Q: The target is a type II toxin-antitoxin system PemK/MazF family toxin from a Thorarchaeota archaeon.

Target sequence: MKHIQVRIRDIVYFDLGETRGHETNKTRPCLVTAIPSEAPHGKGPAGMVVVLPLTSSQHNFWTEVRVRKKGKMKNDSFVLCHQIRALDSSRAERRIAEIGSREMKRVKQVLRIMLGI

Starting binder sequence: MPSREERARDRRRVVRAVERGEGVSELRRLLRELARKLGEDHPIVKFLEALLEQADGSDDADEFALDAVALLVLVDFVESQ

Here is the predicted structure of the unmutated complex.
Amino acid sequence: MKHIQVRIRDIVYFDLGETRGHETNKTRPCLVTAIPSEAPHGKGPAGMVVVLPLTSSQHNFWTEVRVRKKGKMKNDSFVLCHQIRALDSSRAERRIAEIGSREMKRVKQVLRIMLGI
Amino acid sequence: MPSREERARDRRRVVRAVERGEGVSELRRLLRELARKLGEDHPIVKFLEALLEQADGSDDADEFALDAVALLVLVDFVESQ
């Protein structure tokens, strides 16, 4: 099975699965926020990516960050900063956009407040 | 807040525990330790409590522990430049 390459700030469709007790589409666009490197002592979670899902439905929550339509996105979308997920990178299916640095800075600001740091 | 090194150690412990089918047990231990260090009302502690509550209702309970790993990674991400 081939893996697509993903990078921080990419918006990528990931297979989220059905098993978490959430009403979630199997495949959703997600913002890649971190790609942990392997630990210096060897083993770590190979292929782990940390993502935040996007939705086209605006709920006006303070934890949502608007991303303007770009790349292959069909509409403006909203990053759901409160729905942090760890995924295997093999679940990446299609890269569709890269968010701007201003949008990423706003995501970091929301995360800082939300996490109390 | 635990140091970057402590967070890295905790992340590795959780990942290894998940590989052994012990992810929920390790998530509980992490929750207790962070509650002691940060206080029961700290947003990170509340986040971990919510993960544990969701895990109790799930067939894939250990996978929720990986979301705790993601949380610790995001702390590093927010603290970086």

A: Every structure and binding effect discussed here is predicted, not measured.

Q: The binder's D67 forms a salt bridge with target R20, touches R85 and hydrogen-bonds to the A86 backbone. What's the predicted binding outcome of D67I?

A: A reduction, with no reliable placement on the target. Isoleucine's side chain cannot hydrogen-bond, which probably suits this polar patch poorly. The starting design remains the current lead.

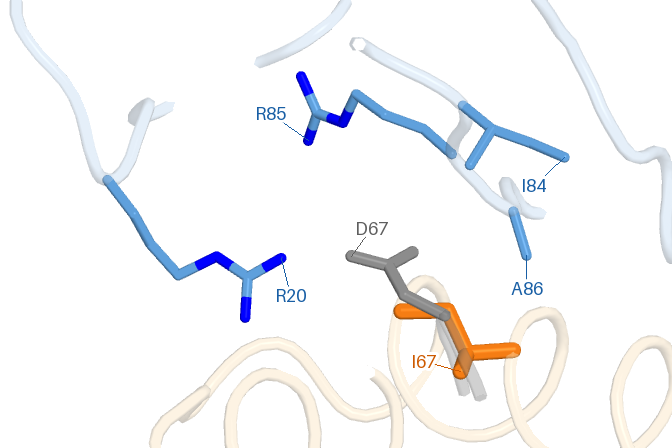
D67I near target R20, R85 and A86, with the old side chain gray, the new one orange and target residues blue. Dashes in these pictures mark polar contacts in a single prediction; only those that persist from model to model count as bonds in the text.

Q: Binder L74 rests against target V50, I84 and L111. Any predicted binding penalty from L74F?

A: Yes, a large one, and the pose becomes uncertain. Phenylalanine is still hydrophobic, but its rigid ring may not fit where leucine does.

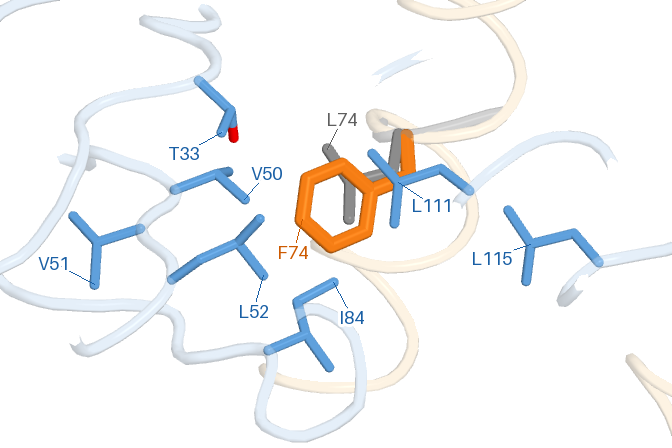
L74F among target V50, I84 and L111.

Q: Binder F47 touches target I84, and binder F64 touches target R20. Is F47Y/F64Y predicted to retain, exceed or fall short of the current lead's binding?

A: It far exceeds it and becomes the current lead. Y47 keeps the I84 contact and hydrogen-bonds to the target backbone at H82 and I84, while binder L71 also reaches I84. Y64 makes no consistent contact here. Y47's hydroxyl is a plausible cause, but this candidate cannot separate the edits.

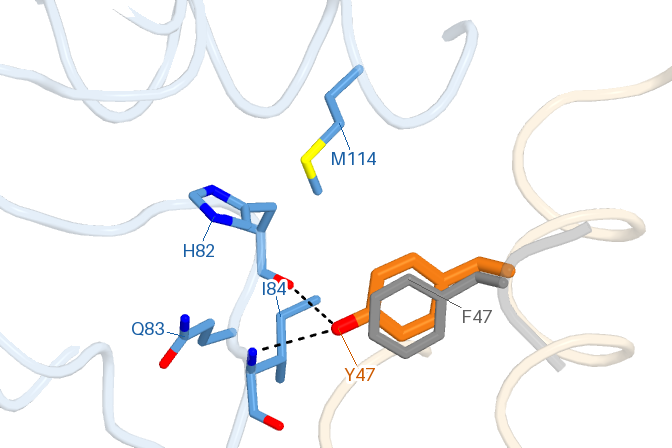
F47Y beside target H82, Q83 and I84.

Q: Binder L66 only grazes target M48 and A86. How is L66F expected to affect binding?

A: A large reduction. F66 just brushes M48, while binder Y47 loses its backbone hydrogen bonds and D67 its contact with target R85. The ring may nudge the binder out of position.

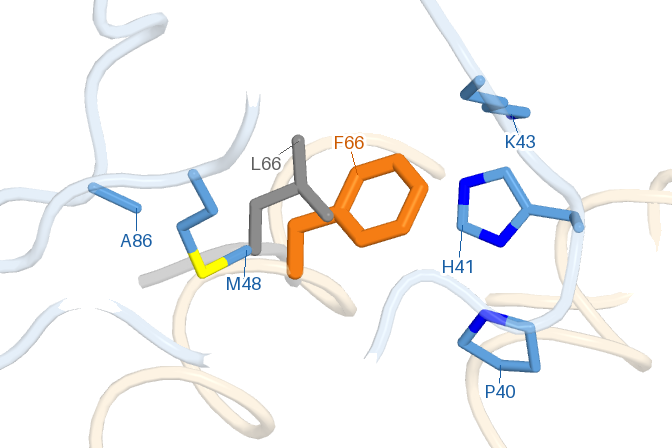
L66F near target M48 and A86.

Q: Binder A70 sits against target V50 and A86. Does A70N carry a predicted penalty?

A: A heavy one, with no dependable binding pose. A larger, polar side chain probably finds neither room nor hydrogen-bond partners there.

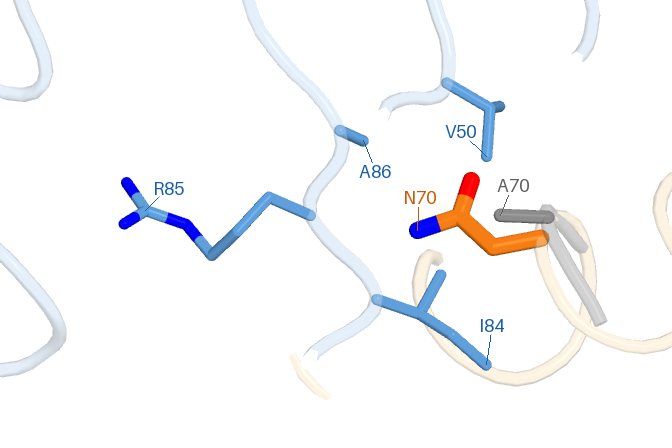
A70N facing target V50 and A86.

Q: A70F/F77W changes that alanine along with binder F77, which contacts target T33, M104, K108 and L111. Does modelled binding match, beat or trail the current lead's?

A: It trails far behind, and the complex is poorly defined. Crowding at position 70 would fit the asparagine result, though either edit could contribute.

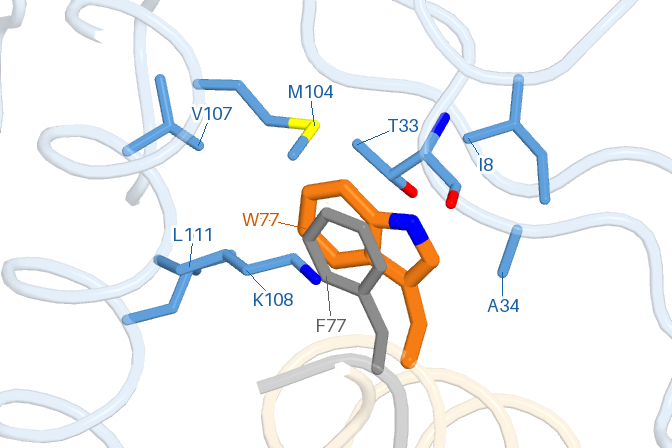
F77W among target T33, M104, K108 and L111.

Q: Binder L71 lies against target I84 and L115. What's the computed outcome of L71F?

A: A large reduction, with no trustworthy pose. The space beside these aliphatic residues may be too tight for an aromatic ring.

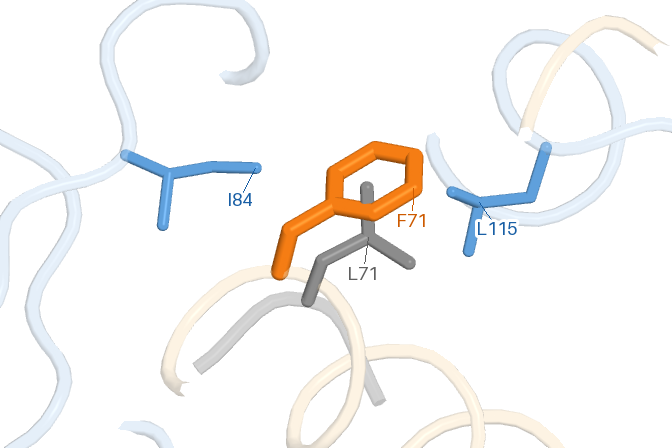
L71F beside target I84 and L115.

Q: In the current lead, D67 touches target R85 and hydrogen-bonds to the A86 backbone, while binder Q81 skims target K108. Any predicted penalty from D67N/Q81W?

A: None, and no bonus either, so the current lead stays. N67 preserves both interactions, and W81 lies against target M104, K108 and L111. Nearby contacts rearrange, with binder F77 losing target T33 and M104. Shape and hydrogen bonding may matter more than charge at 67, although W81 could mask a cost.

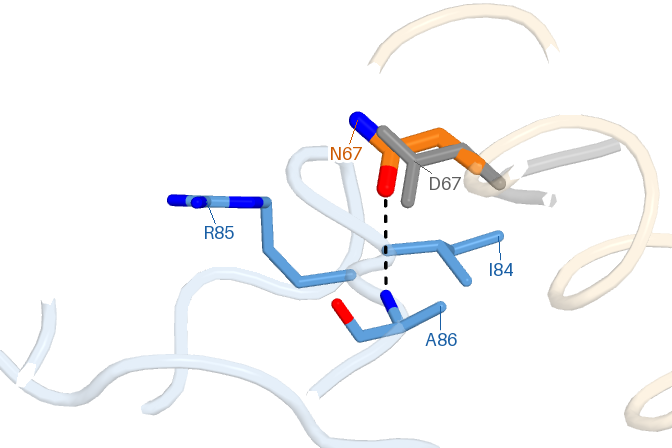
D67N near target R85 and A86.

Q: Binder Y47 hydrogen-bonds to the target backbone at H82 and I84. Binder V78 contacts target L111, R112 and I117, with a backbone hydrogen bond to R112. Is Y47V/V78E predicted to retain, exceed or fall short of the current lead's binding?

A: It falls far short, without a credible pose. Losing tyrosine's reach or placing a charge among hydrophobic neighbors could each be responsible.

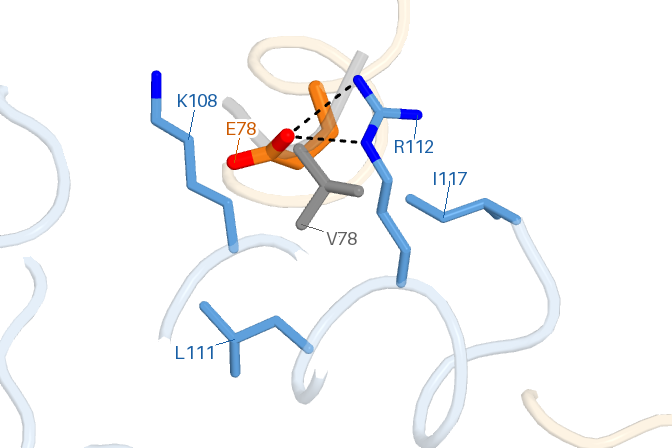
V78E near target L111, R112 and I117.

Q: D67 still meets target R85 and A86, and L74 touches target T33, V50, I84 and L111. What's the expected outcome of D67E/L74E?

A: A large reduction, leaving the placement uncertain. Burying glutamate at 74 is probably costly, though the longer side chain at 67 may also hurt.

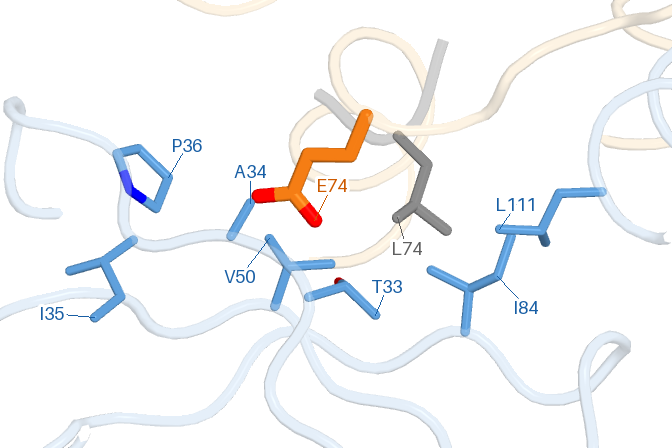
L74E near target V50, I84 and L111, with the variant laid onto the earlier design's pose.

Q: Binder S80 makes a backbone hydrogen bond to target K108. Any modelled penalty from S80D?

A: None; it's a bonus, and this candidate becomes the current lead. D80 keeps that bond, and binder L74 loses its touch on target T33. The contacts don't explain the gain, though attraction to the nearby lysine is conceivable.

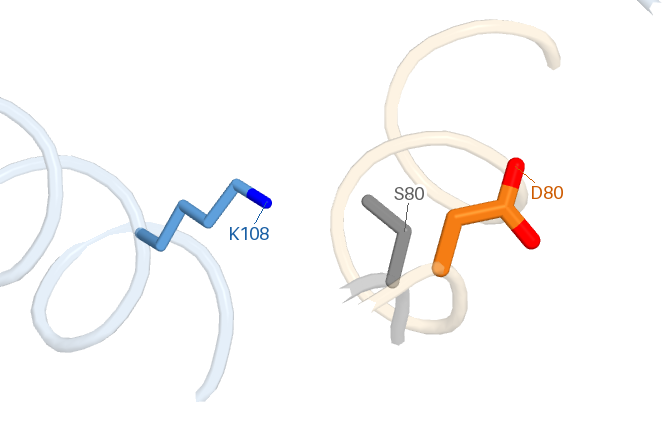
S80D beside target K108.

Q: D67 now has a salt bridge to target R85 alongside its A86 bond, and F77 contacts target T33, M104, K108 and L111. Does D67Y/F77Y match, beat or trail the current lead in predicted binding?

A: It trails badly, with no settled pose. Tyrosine may be too bulky at 67, or its hydroxyl unwelcome at 77; the effects aren't separable.

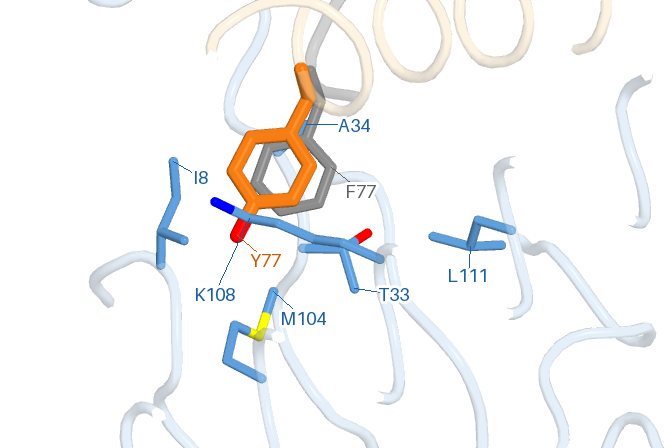
F77Y among target T33, M104, K108 and L111.

Q: Back at binder L71, against target I84 and L115, what's the predicted outcome of L71K?

A: A large reduction, and no reliable complex emerges. Lysine probably brings a charge into a hydrophobic spot with nothing to offset it.

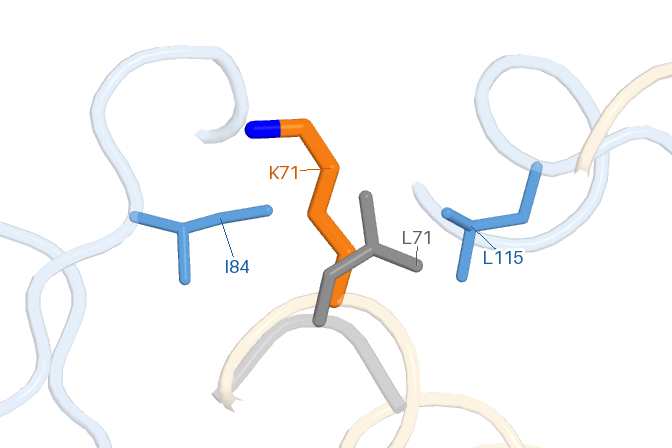
L71K beside target I84 and L115.

Q: Binder A70 still contacts target V50 and A86. Is any penalty expected from A70G?

A: None; predicted binding improves, making this the current lead. G70 only lightly meets target V50, I84 and A86, while binder E63 gains salt bridges to target R85 and R91. Glycine usually destabilizes helices, but removing the methyl may let this one settle closer, consistent with the losses for larger residues.

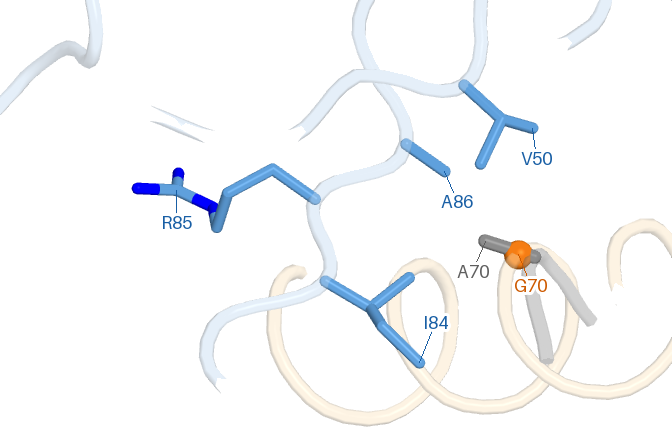
A70G facing target V50, I84 and A86.

Q: L71V shortens the binder side chain touching target I84 and L115. Is the current lead's computed binding retained, exceeded or missed?

A: Retained, and the current lead stays. V71 makes only faint contact with both. The site seems to tolerate a smaller aliphatic residue far better than a ring or a charge.

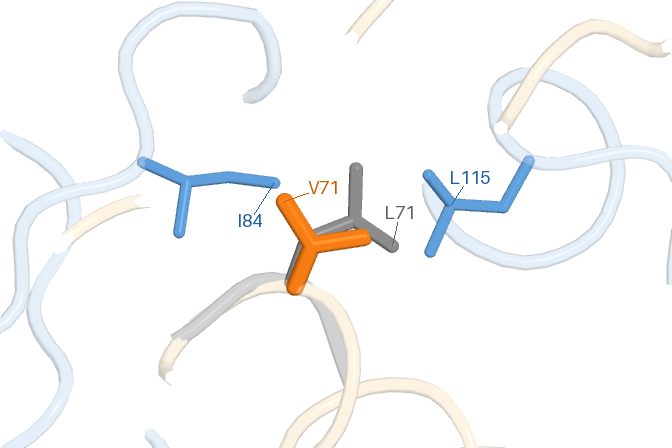
L71V beside target I84 and L115.

Q: Binder Y47 now touches target H82, I84 and M114, keeping its backbone hydrogen bonds. What's the predicted outcome of Y47V alone?

A: A large reduction. V47 has no lasting target contact, binder H42 loses target G116, and binder L71 loses I84. Tyrosine appears to anchor this region, though this edit removes ring and hydroxyl together.

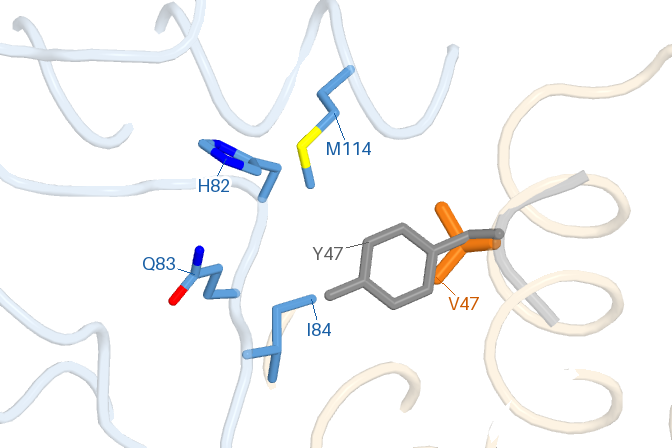
Y47V near target H82, I84 and M114.

Q: Binder F77 sits among target T33, M104, K108 and L111. Any predicted penalty from F77W alone?

A: No penalty and no bonus, so it isn't kept. W77 retains those neighbors, reaches target A34 and hydrogen-bonds to the T33 backbone, all without evident benefit. Its tolerance here points to A70F as the likely culprit in the earlier pair.

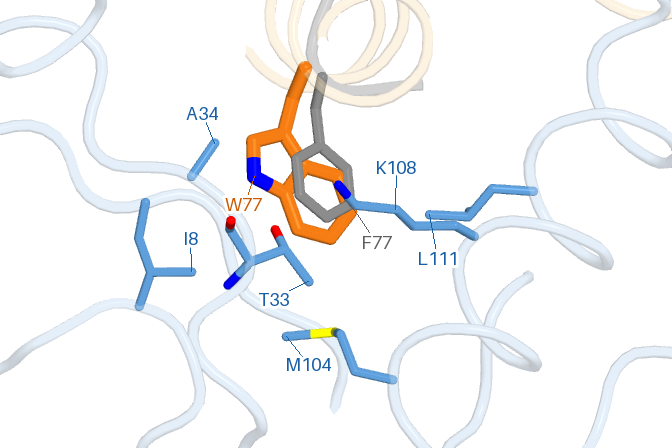
F77W near target T33, A34, M104 and L111.

Q: Binder E63 has salt bridges to target R85 and R91, and V78 contacts target L111, R112 and I117. Does E63A/V78L match, beat or trail the current lead in modelled binding?

A: It roughly matches it and isn't carried forward. A63 loses the bridges and merely grazes target R20. L78 adds target K108, while binder F77 trades target M104, K108 and L111 for I8 and A34. Either the bridges matter little or the leucine compensates.

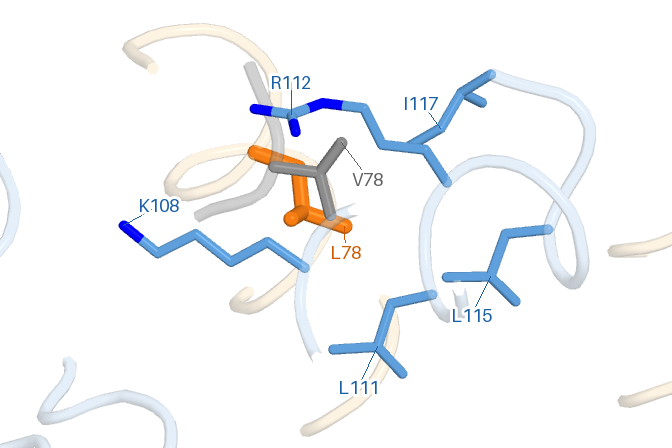
V78L near target K108, L111, R112 and I117.

Q: Which design comes out best overall?

A: The one carrying F47Y/F64Y/A70G/S80D, predicted to bind far better than the start, with a confidently modelled interface.

Final binder sequence: MPSREERARDRRRVVRAVERGEGVSELRRLLRELARKLGEDHPIVKYLEALLEQADGSDDADEYALDAVGLLVLVDFVEDQ

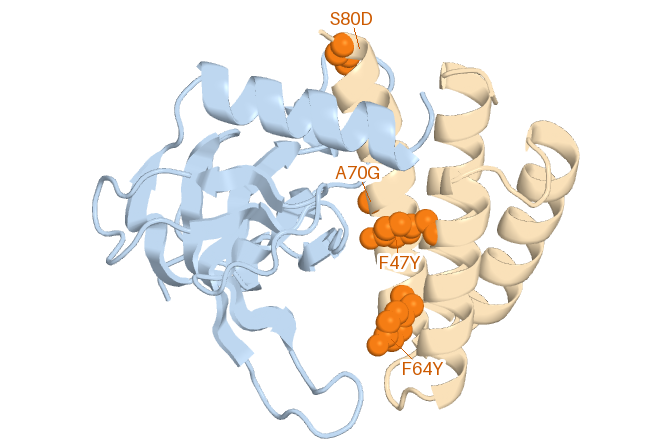
The final complex, with the target pale blue, the binder pale orange and side chains that differ from the start as orange spheres.

Q: What does this target want from a binder?

A: The predictions favor a helix laying hydrophobic side chains across target V50, I84, L111 and L115. On the binder, that means leucine at 74, leucine or valine at 71, phenylalanine or tryptophan at 77, and valine or perhaps leucine at 78. Position 70 does best with glycine.

Around that core, they favor tyrosine at 47, reaching the target backbone at H82 and I84, and aspartate or possibly asparagine at 67, facing target R85 and A86. Aspartate at 80 is preferred to serine. Y64 hydrogen-bonds to target R20 in the final model, but its own contribution is unknown.

They disfavor phenylalanine at 66, 71 or 74, residues larger than alanine at 70, isoleucine at 67, valine at 47 and charges within the hydrophobic core. Extra contacts alone don't guarantee better predicted binding.